# A nanobody against a MazF-type toxin

The target was the mRNA-degrading endonuclease toxin of a MazEF toxin-antitoxin module from Actinomycetes. The site combined β-strands, neighbouring loops and a helix near the C-terminus.

Target sequence: MTKFARGQVWRADVPFNDEPAAGKYRPVVVIGISKFGNDEDGVLLVVPVTSFGDGGSPRNGDVVIDDHSQAGLKGRSWARARRLWGLSPRALDAQKGSTGTVSPEVMSAILTEVEKLF

Starting nanobody: QVQLVESGGGLVQPGRSLRLSCAASGYIDIIIRSAWYRQAPGKQRELVASIGILGRTNYADSVKGRFTISRDNGKNTVYLQMNSLKPEDTAVYYCNVRPFDYWGQGTQVTVSS

In silico complex, binder last:
């Protein structure tokens, strides 16, 4: 039984390649999991979330998260859908757990952009 | 470790049909794109057909109108219906799923008199 669901937002303690300063908490949207046995040994697929408050703006392929409260985000944000990343579930903050979910509309938009990578 | 397993290959006469299946051992809760590739002796592996999570399909020109890729929406199974088989379709057929990038070990298809 998996405790991860598509659309959930978690915090992850993993440096993403778009931040050279490296390892810190980053919000991620769960896309899915692949496993043989228990969740902790699987591969979790995520996309990172960036806040408008960090001084950037969405680029081609990014998906704006307008309903940031539902996702457990402090402010307006976007998902970097083309930055699909594989993580160990152990990289997620299990004590905090899921902070929320993105809307079905946001999730559909993310999947549309992710599909273009393949 | 998750593995893909192809089935449905074999030896058939020209003009006959085969249906390939590809199933995963283990759990994969999302597949963005499934594909069939083939490799004949002495040639590079080539894309035969692919199908995306939104239903968009792509086919190699050499198989258009003869082959159909499909998948079971509730299951991690992908199929290749191969009709009107020709000797040039002889190859090892591999399934692949993205983004996890799992591959099967392949199933032999031989079309010969």

All structures and effects on binding were computed predictions, not measurements. Numbering ran sequentially along each chain rather than by an antibody scheme. Each step changed the nanobody's parent sequence, the best design up to that point.

## CDR2 and the target helix

Step 1 was R56G+P99K. Versus the parent sequence, this variant was predicted to be a far weaker binder. R56 had formed a salt bridge with target E115, while P99 in CDR3 had rested against target L45, L84 and F118. No reliable pose emerged, but lysine's charge plausibly suited that hydrophobic patch poorly.

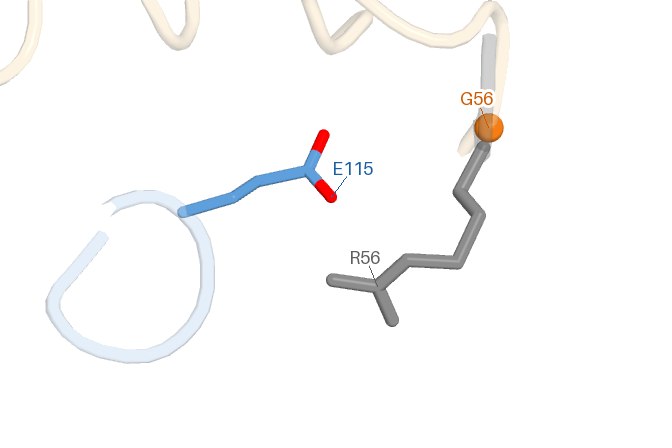
R56G near target E115, overlaid on the parent's pose, with old side chains gray, new ones orange and target residues blue. Throughout, dashed lines are the polar contacts of just the one model drawn; the text goes by what most predictions agree on, which may be fewer bonds.

In step 2, I53K+L54S sharply reduced predicted engagement. Both CDR2 residues had touched target E115 and hydrogen-bonded to it through their backbones, and L54 had also reached target T112. The variant could not be placed with confidence; losing two nonpolar side chains together may have loosened its hold on the helix.

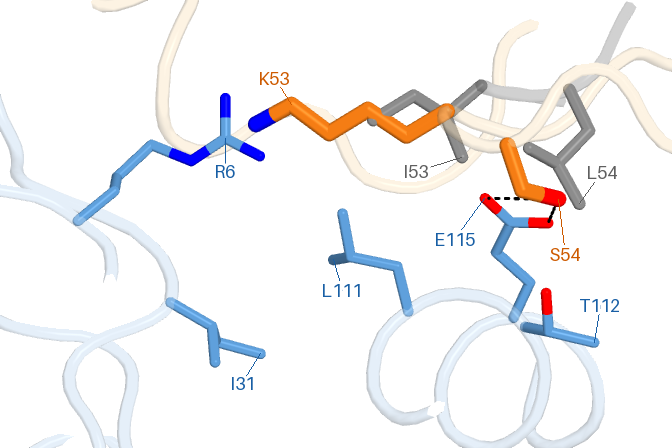
I53K+L54S with target R6, I31, L111, T112 and E115.

Step 3, I53S+R98Y, likely made a much looser binder, again without a dependable model. Serine offered less surface than I53 had presented to target E115, and a rigid ring replaced the flexible arginine beside target F118. Either could have been responsible.

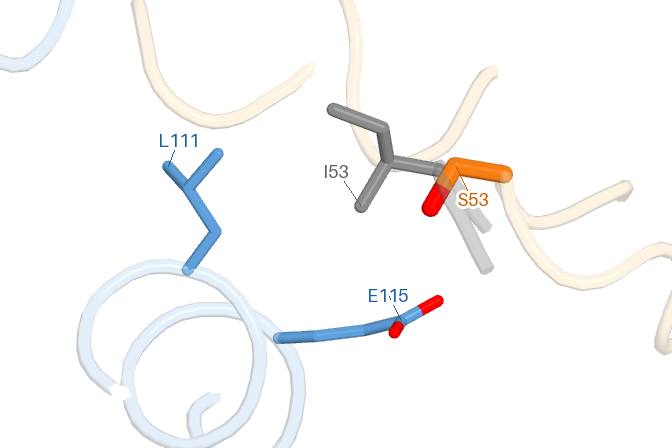
I53S near target L111 and E115.

Step 4 gave the S34A+R56S variant, predicted to be stronger than the parent sequence. Binder position 34 had no steady target contact before or after. S56 only grazed target E115, and I53 lost its packing against that residue. The contacts did not explain the gain, but the R56 salt bridge appeared dispensable. Both changes were carried forward.

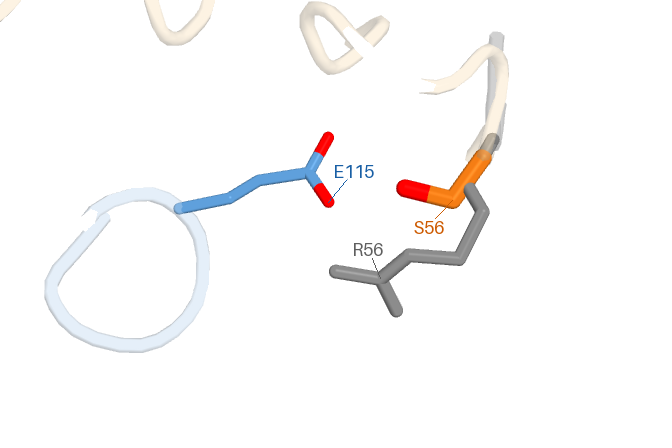
R56S beside target E115.

## CDR3 and the hydrophobic patch

In step 5, Y27A+F100D greatly reduced modelled engagement, and no convincing pose was found. Y27 in CDR1 had lain against target I33 and K35, and F100 against target I33, S34, V43 and L45. Two rings were lost, and burying aspartate among nonpolar groups would presumably have been costly.

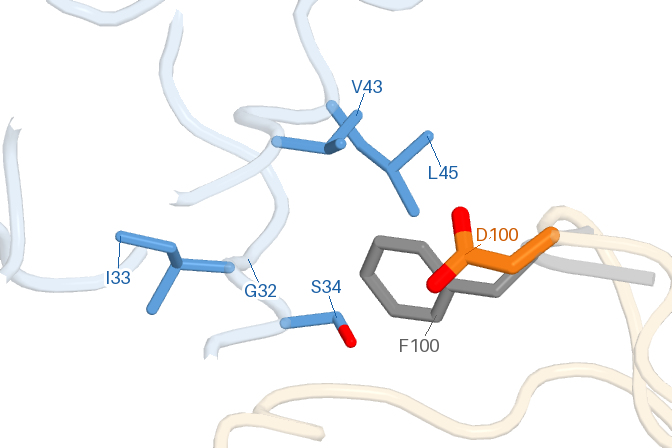
F100D overlaid on the parent's pose, with target G32, I33, S34, V43 and L45.

Step 6, R98Y+P99M, was expected to loosen binding considerably. Y98 still met target F118, and M99 kept all of proline's partners, but neighbouring F100 lost target I33. Proline restricts the backbone, so its removal may have altered the loop's shape.

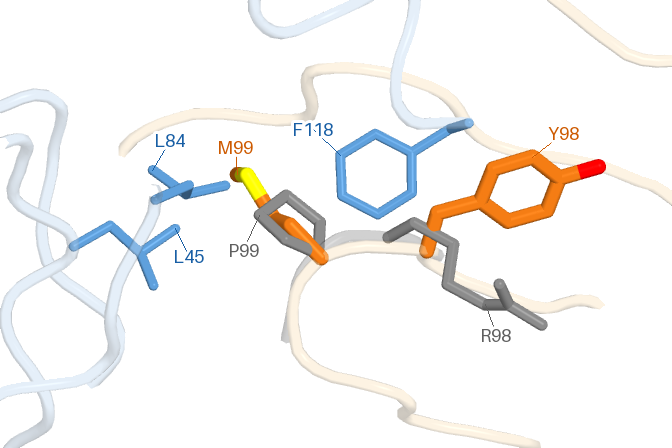
R98Y+P99M with target L45, L84 and F118.

Step 7 produced R33W+P99V, a far weaker binder by prediction. W33 touched target F118 but lacked arginine's hydrogen bond to that residue's backbone. V99 retained proline's contacts and I53 regained target E115, yet F100 again lost target I33, consistent with a disturbed CDR3.

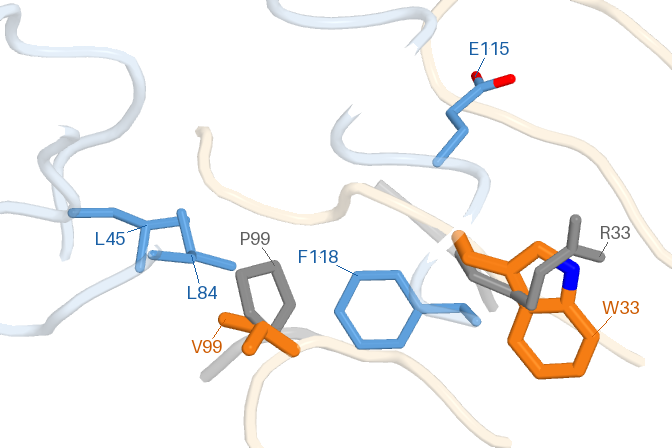
R33W+P99V with target L45, L84, E115 and F118.

In step 8, I28F+P99M lowered computed engagement substantially. Position 28 remained marginal, and M99 no longer reached target L84. L54 gained target L111, but D29, I30 and R98 lost packing against target G32, R6 and F118, respectively. Hydrophobicity alone seemed not to replace proline, although position 99 was never changed by itself.

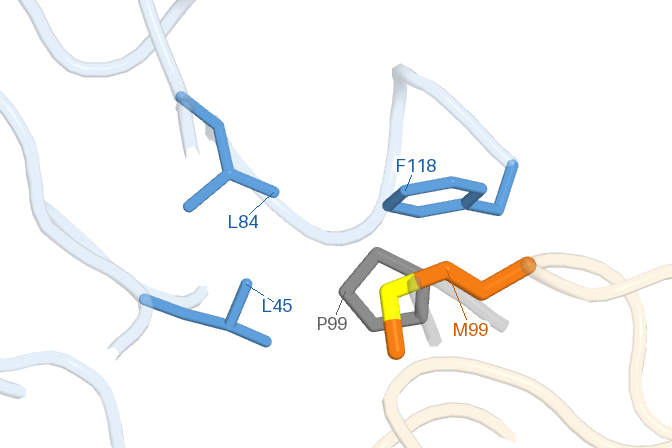
P99M with target L45, L84 and F118.

## The edges of the site

Step 9, Y27F+G52L, made a tighter binder by prediction. F27 kept tyrosine's contacts, including the backbone hydrogen bond to target K35, and added target T2, while framework V2 gained target K35 and F36. L52 lay against target E115, which glycine had scarcely reached.

Hydrogen bonds from R33 to the target F118 backbone and from the I53 backbone to target E115 disappeared. Closer packing at both edges may have outweighed them, though neither change could be credited alone. This variant became the parent sequence.

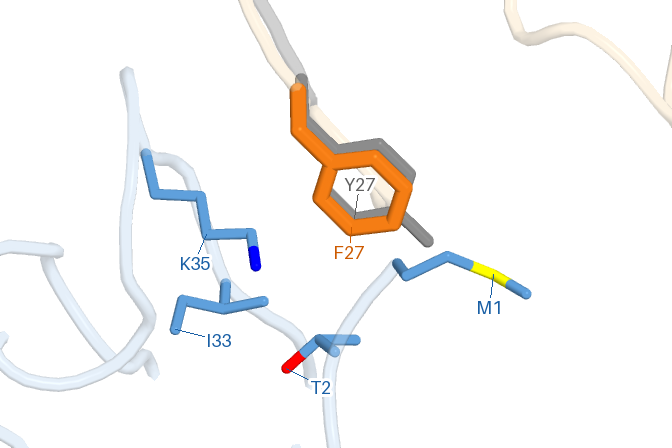
Y27F with target M1, T2, I33 and K35.

Step 10 yielded L54F+F100R, predicted to bind far more weakly than this parent and lacking a trustworthy pose. A larger ring replaced leucine against target T112 and E115, while arginine brought charge to the nonpolar surface of target V43 and L45. Crowding or charge burial could have been the cause.

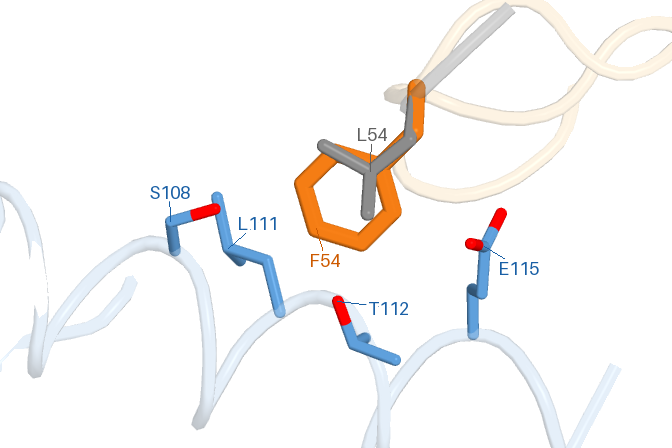
L54F overlaid on the parent's pose, with target S108, L111, T112 and E115.

In step 11, I30D+F100Y strongly reduced predicted engagement, and the complex could not be modelled reliably. I30 had covered target R6, I31 and G32. Aspartate might have paired with that arginine, but both changes added polarity where nonpolar side chains had fitted.

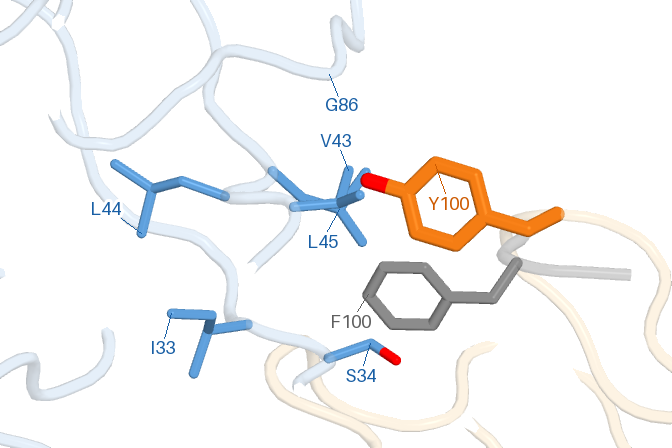
F100Y overlaid on the parent's pose, with target I33, S34, V43, L44, L45 and G86.

Step 12, D29N+L54Q, left expected binding neither tighter nor looser. N29 preserved the hydrogen bonds to target R6 and I33 but lost packing against target G32 and I33. Q54 hydrogen-bonded to target S108, T112 and E115 and touched target L111. Nearby contacts shifted both ways, with P99 losing target L84. Gains and losses may have cancelled, and the parent sequence was retained.

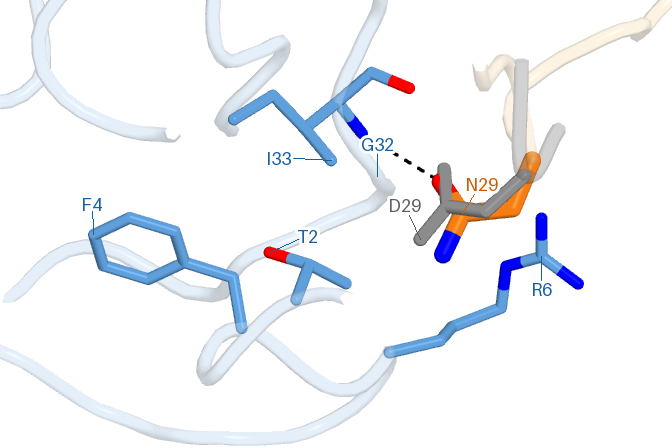
D29N with target T2, F4, R6, G32 and I33.

## CDR1 along the target strand

Step 13 gave F27Y+I30L, a much weaker predicted binder than the parent sequence. Y27 lost target T2, although its backbone gained a hydrogen bond to target S34. L30 exchanged target R6 for L111. Leucine branches farther from the backbone than isoleucine and may have fitted differently despite its equal size.

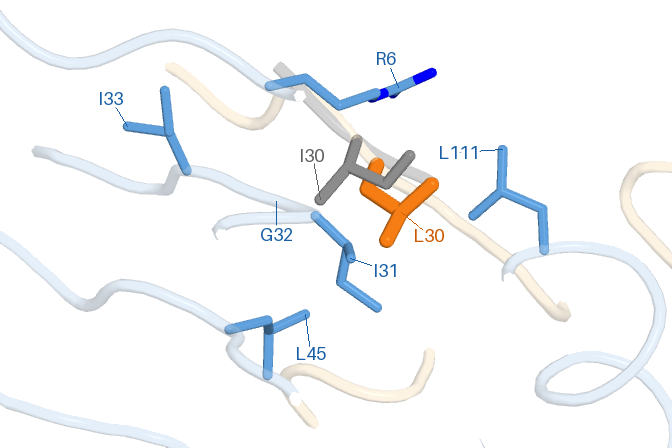
I30L with target R6, I31, G32, I33, L45 and L111.

In step 14, F27Y+I32A markedly reduced modelled engagement. Y27 held only target K35, and V2 lost target F36. I32 had spanned target V114, E115 and F118, whereas alanine reached only F118. I53 regained target E115, but packing had thinned at both changed positions, a plausible source of the decline.

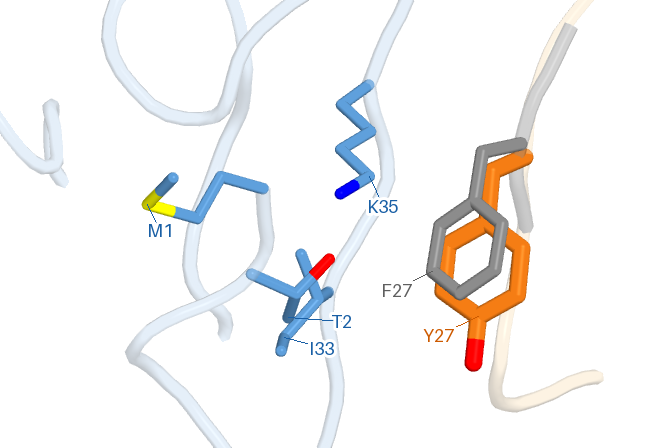
F27Y with target M1, T2, I33 and K35.

Step 15, I30L+R98E, was predicted to make a far looser binder. L30 left target R6 and I31 for I33, S34 and L45, while E98 still touched target F118. D29 gained a salt bridge with target R6, but F27 lost target T2 and I33, and V2 lost target K35. The new ion pair apparently could not compensate for the rearranged packing.

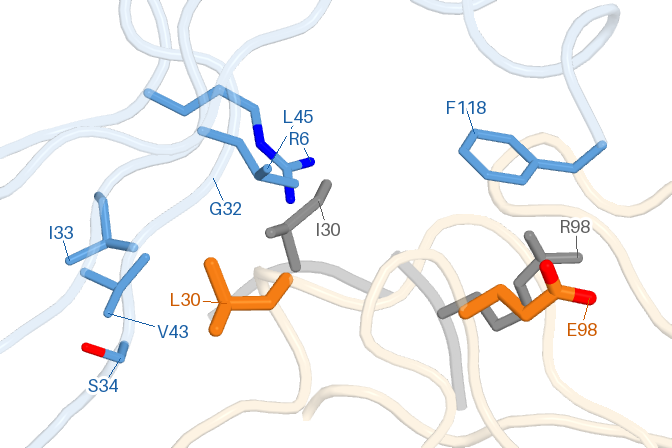
I30L+R98E with target R6, G32, I33, S34, V43, L45 and F118.

## CDR3 over the target strands

Step 16 produced I28F+F100W, by prediction a much weaker binder than the parent sequence. F28, like isoleucine, only brushed the target. W100 kept target S34, V43 and L45 but lost I33, while V2 and F27 lost target K35 and T2, respectively. The larger indole may have displaced its neighbours.

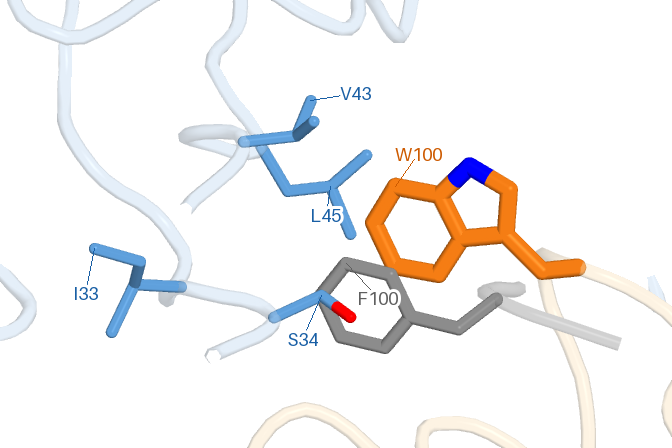
F100W with target I33, S34, V43 and L45.

In step 17, I53V+F100Y cut computed engagement steeply. The shorter V53 barely reached target L111, on which isoleucine had rested. Y100 traded packing against target I33 for a hydrogen bond to its backbone, and F27, I30 and Y102 each lost a packing contact. The added bond seemingly did not repay the poorer fit.

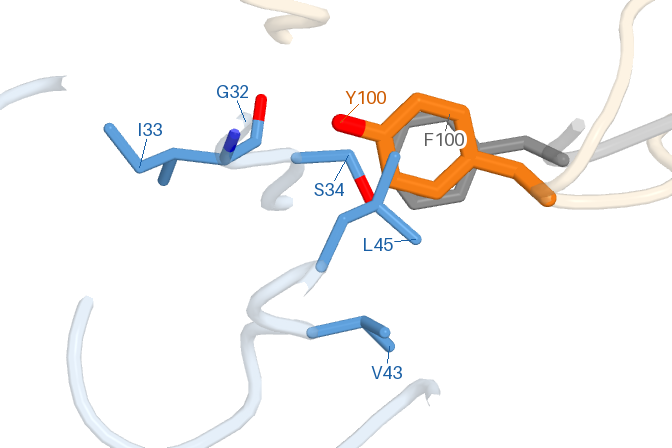
F100Y with target G32, I33, S34, V43 and L45.

## The whole interface

The best design came from step 9 and carried Y27F+S34A+G52L+R56S. It was predicted to bind far better than the starting nanobody, with a confidently modelled interface.

Final nanobody: QVQLVESGGGLVQPGRSLRLSCAASGFIDIIIRAAWYRQAPGKQRELVASILILGSTNYADSVKGRFTISRDNGKNTVYLQMNSLKPEDTAVYYCNVRPFDYWGQGTQVTVSS

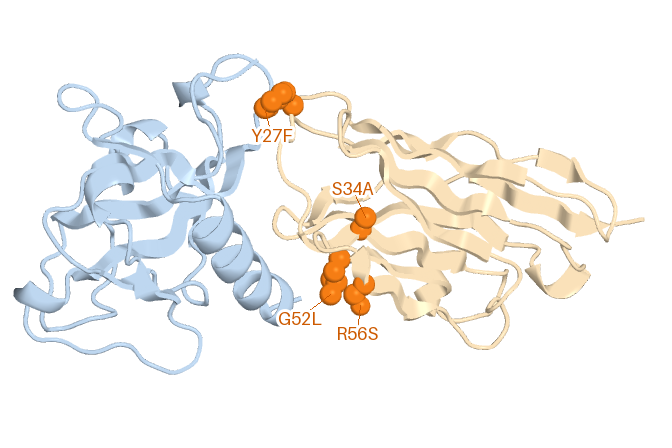
The final complex, with the target pale blue, the binder pale orange and side chains differing from the start as orange spheres.

Because changes always came in pairs, preferences at single positions remained inferences. Along the target's I31–K35 stretch, the predictions favored backbone hydrogen bonds from binder positions 27 and 29, with phenylalanine at 27, supported by V2, and β-branched isoleucine at 30. Y102 supplied a hydrogen bond to target S34.

Over target V43, L45, L84 and F118, they favored P99 and F100, with R33 and R98 flanking target F118. Against the helix, they favored aliphatic side chains at binder positions 32, 52, 53 and 54, although glutamine at 54 was tolerated alongside N29. A salt bridge from position 56 to target E115 was unnecessary.

The predictions argued against replacing P99, putting charge or a larger ring at 100, exchanging I30 for leucine or aspartate, and shortening I32 or I53. Overall, they favored close nonpolar fit around backbone pairing over extra polar bonds gained at the expense of packing.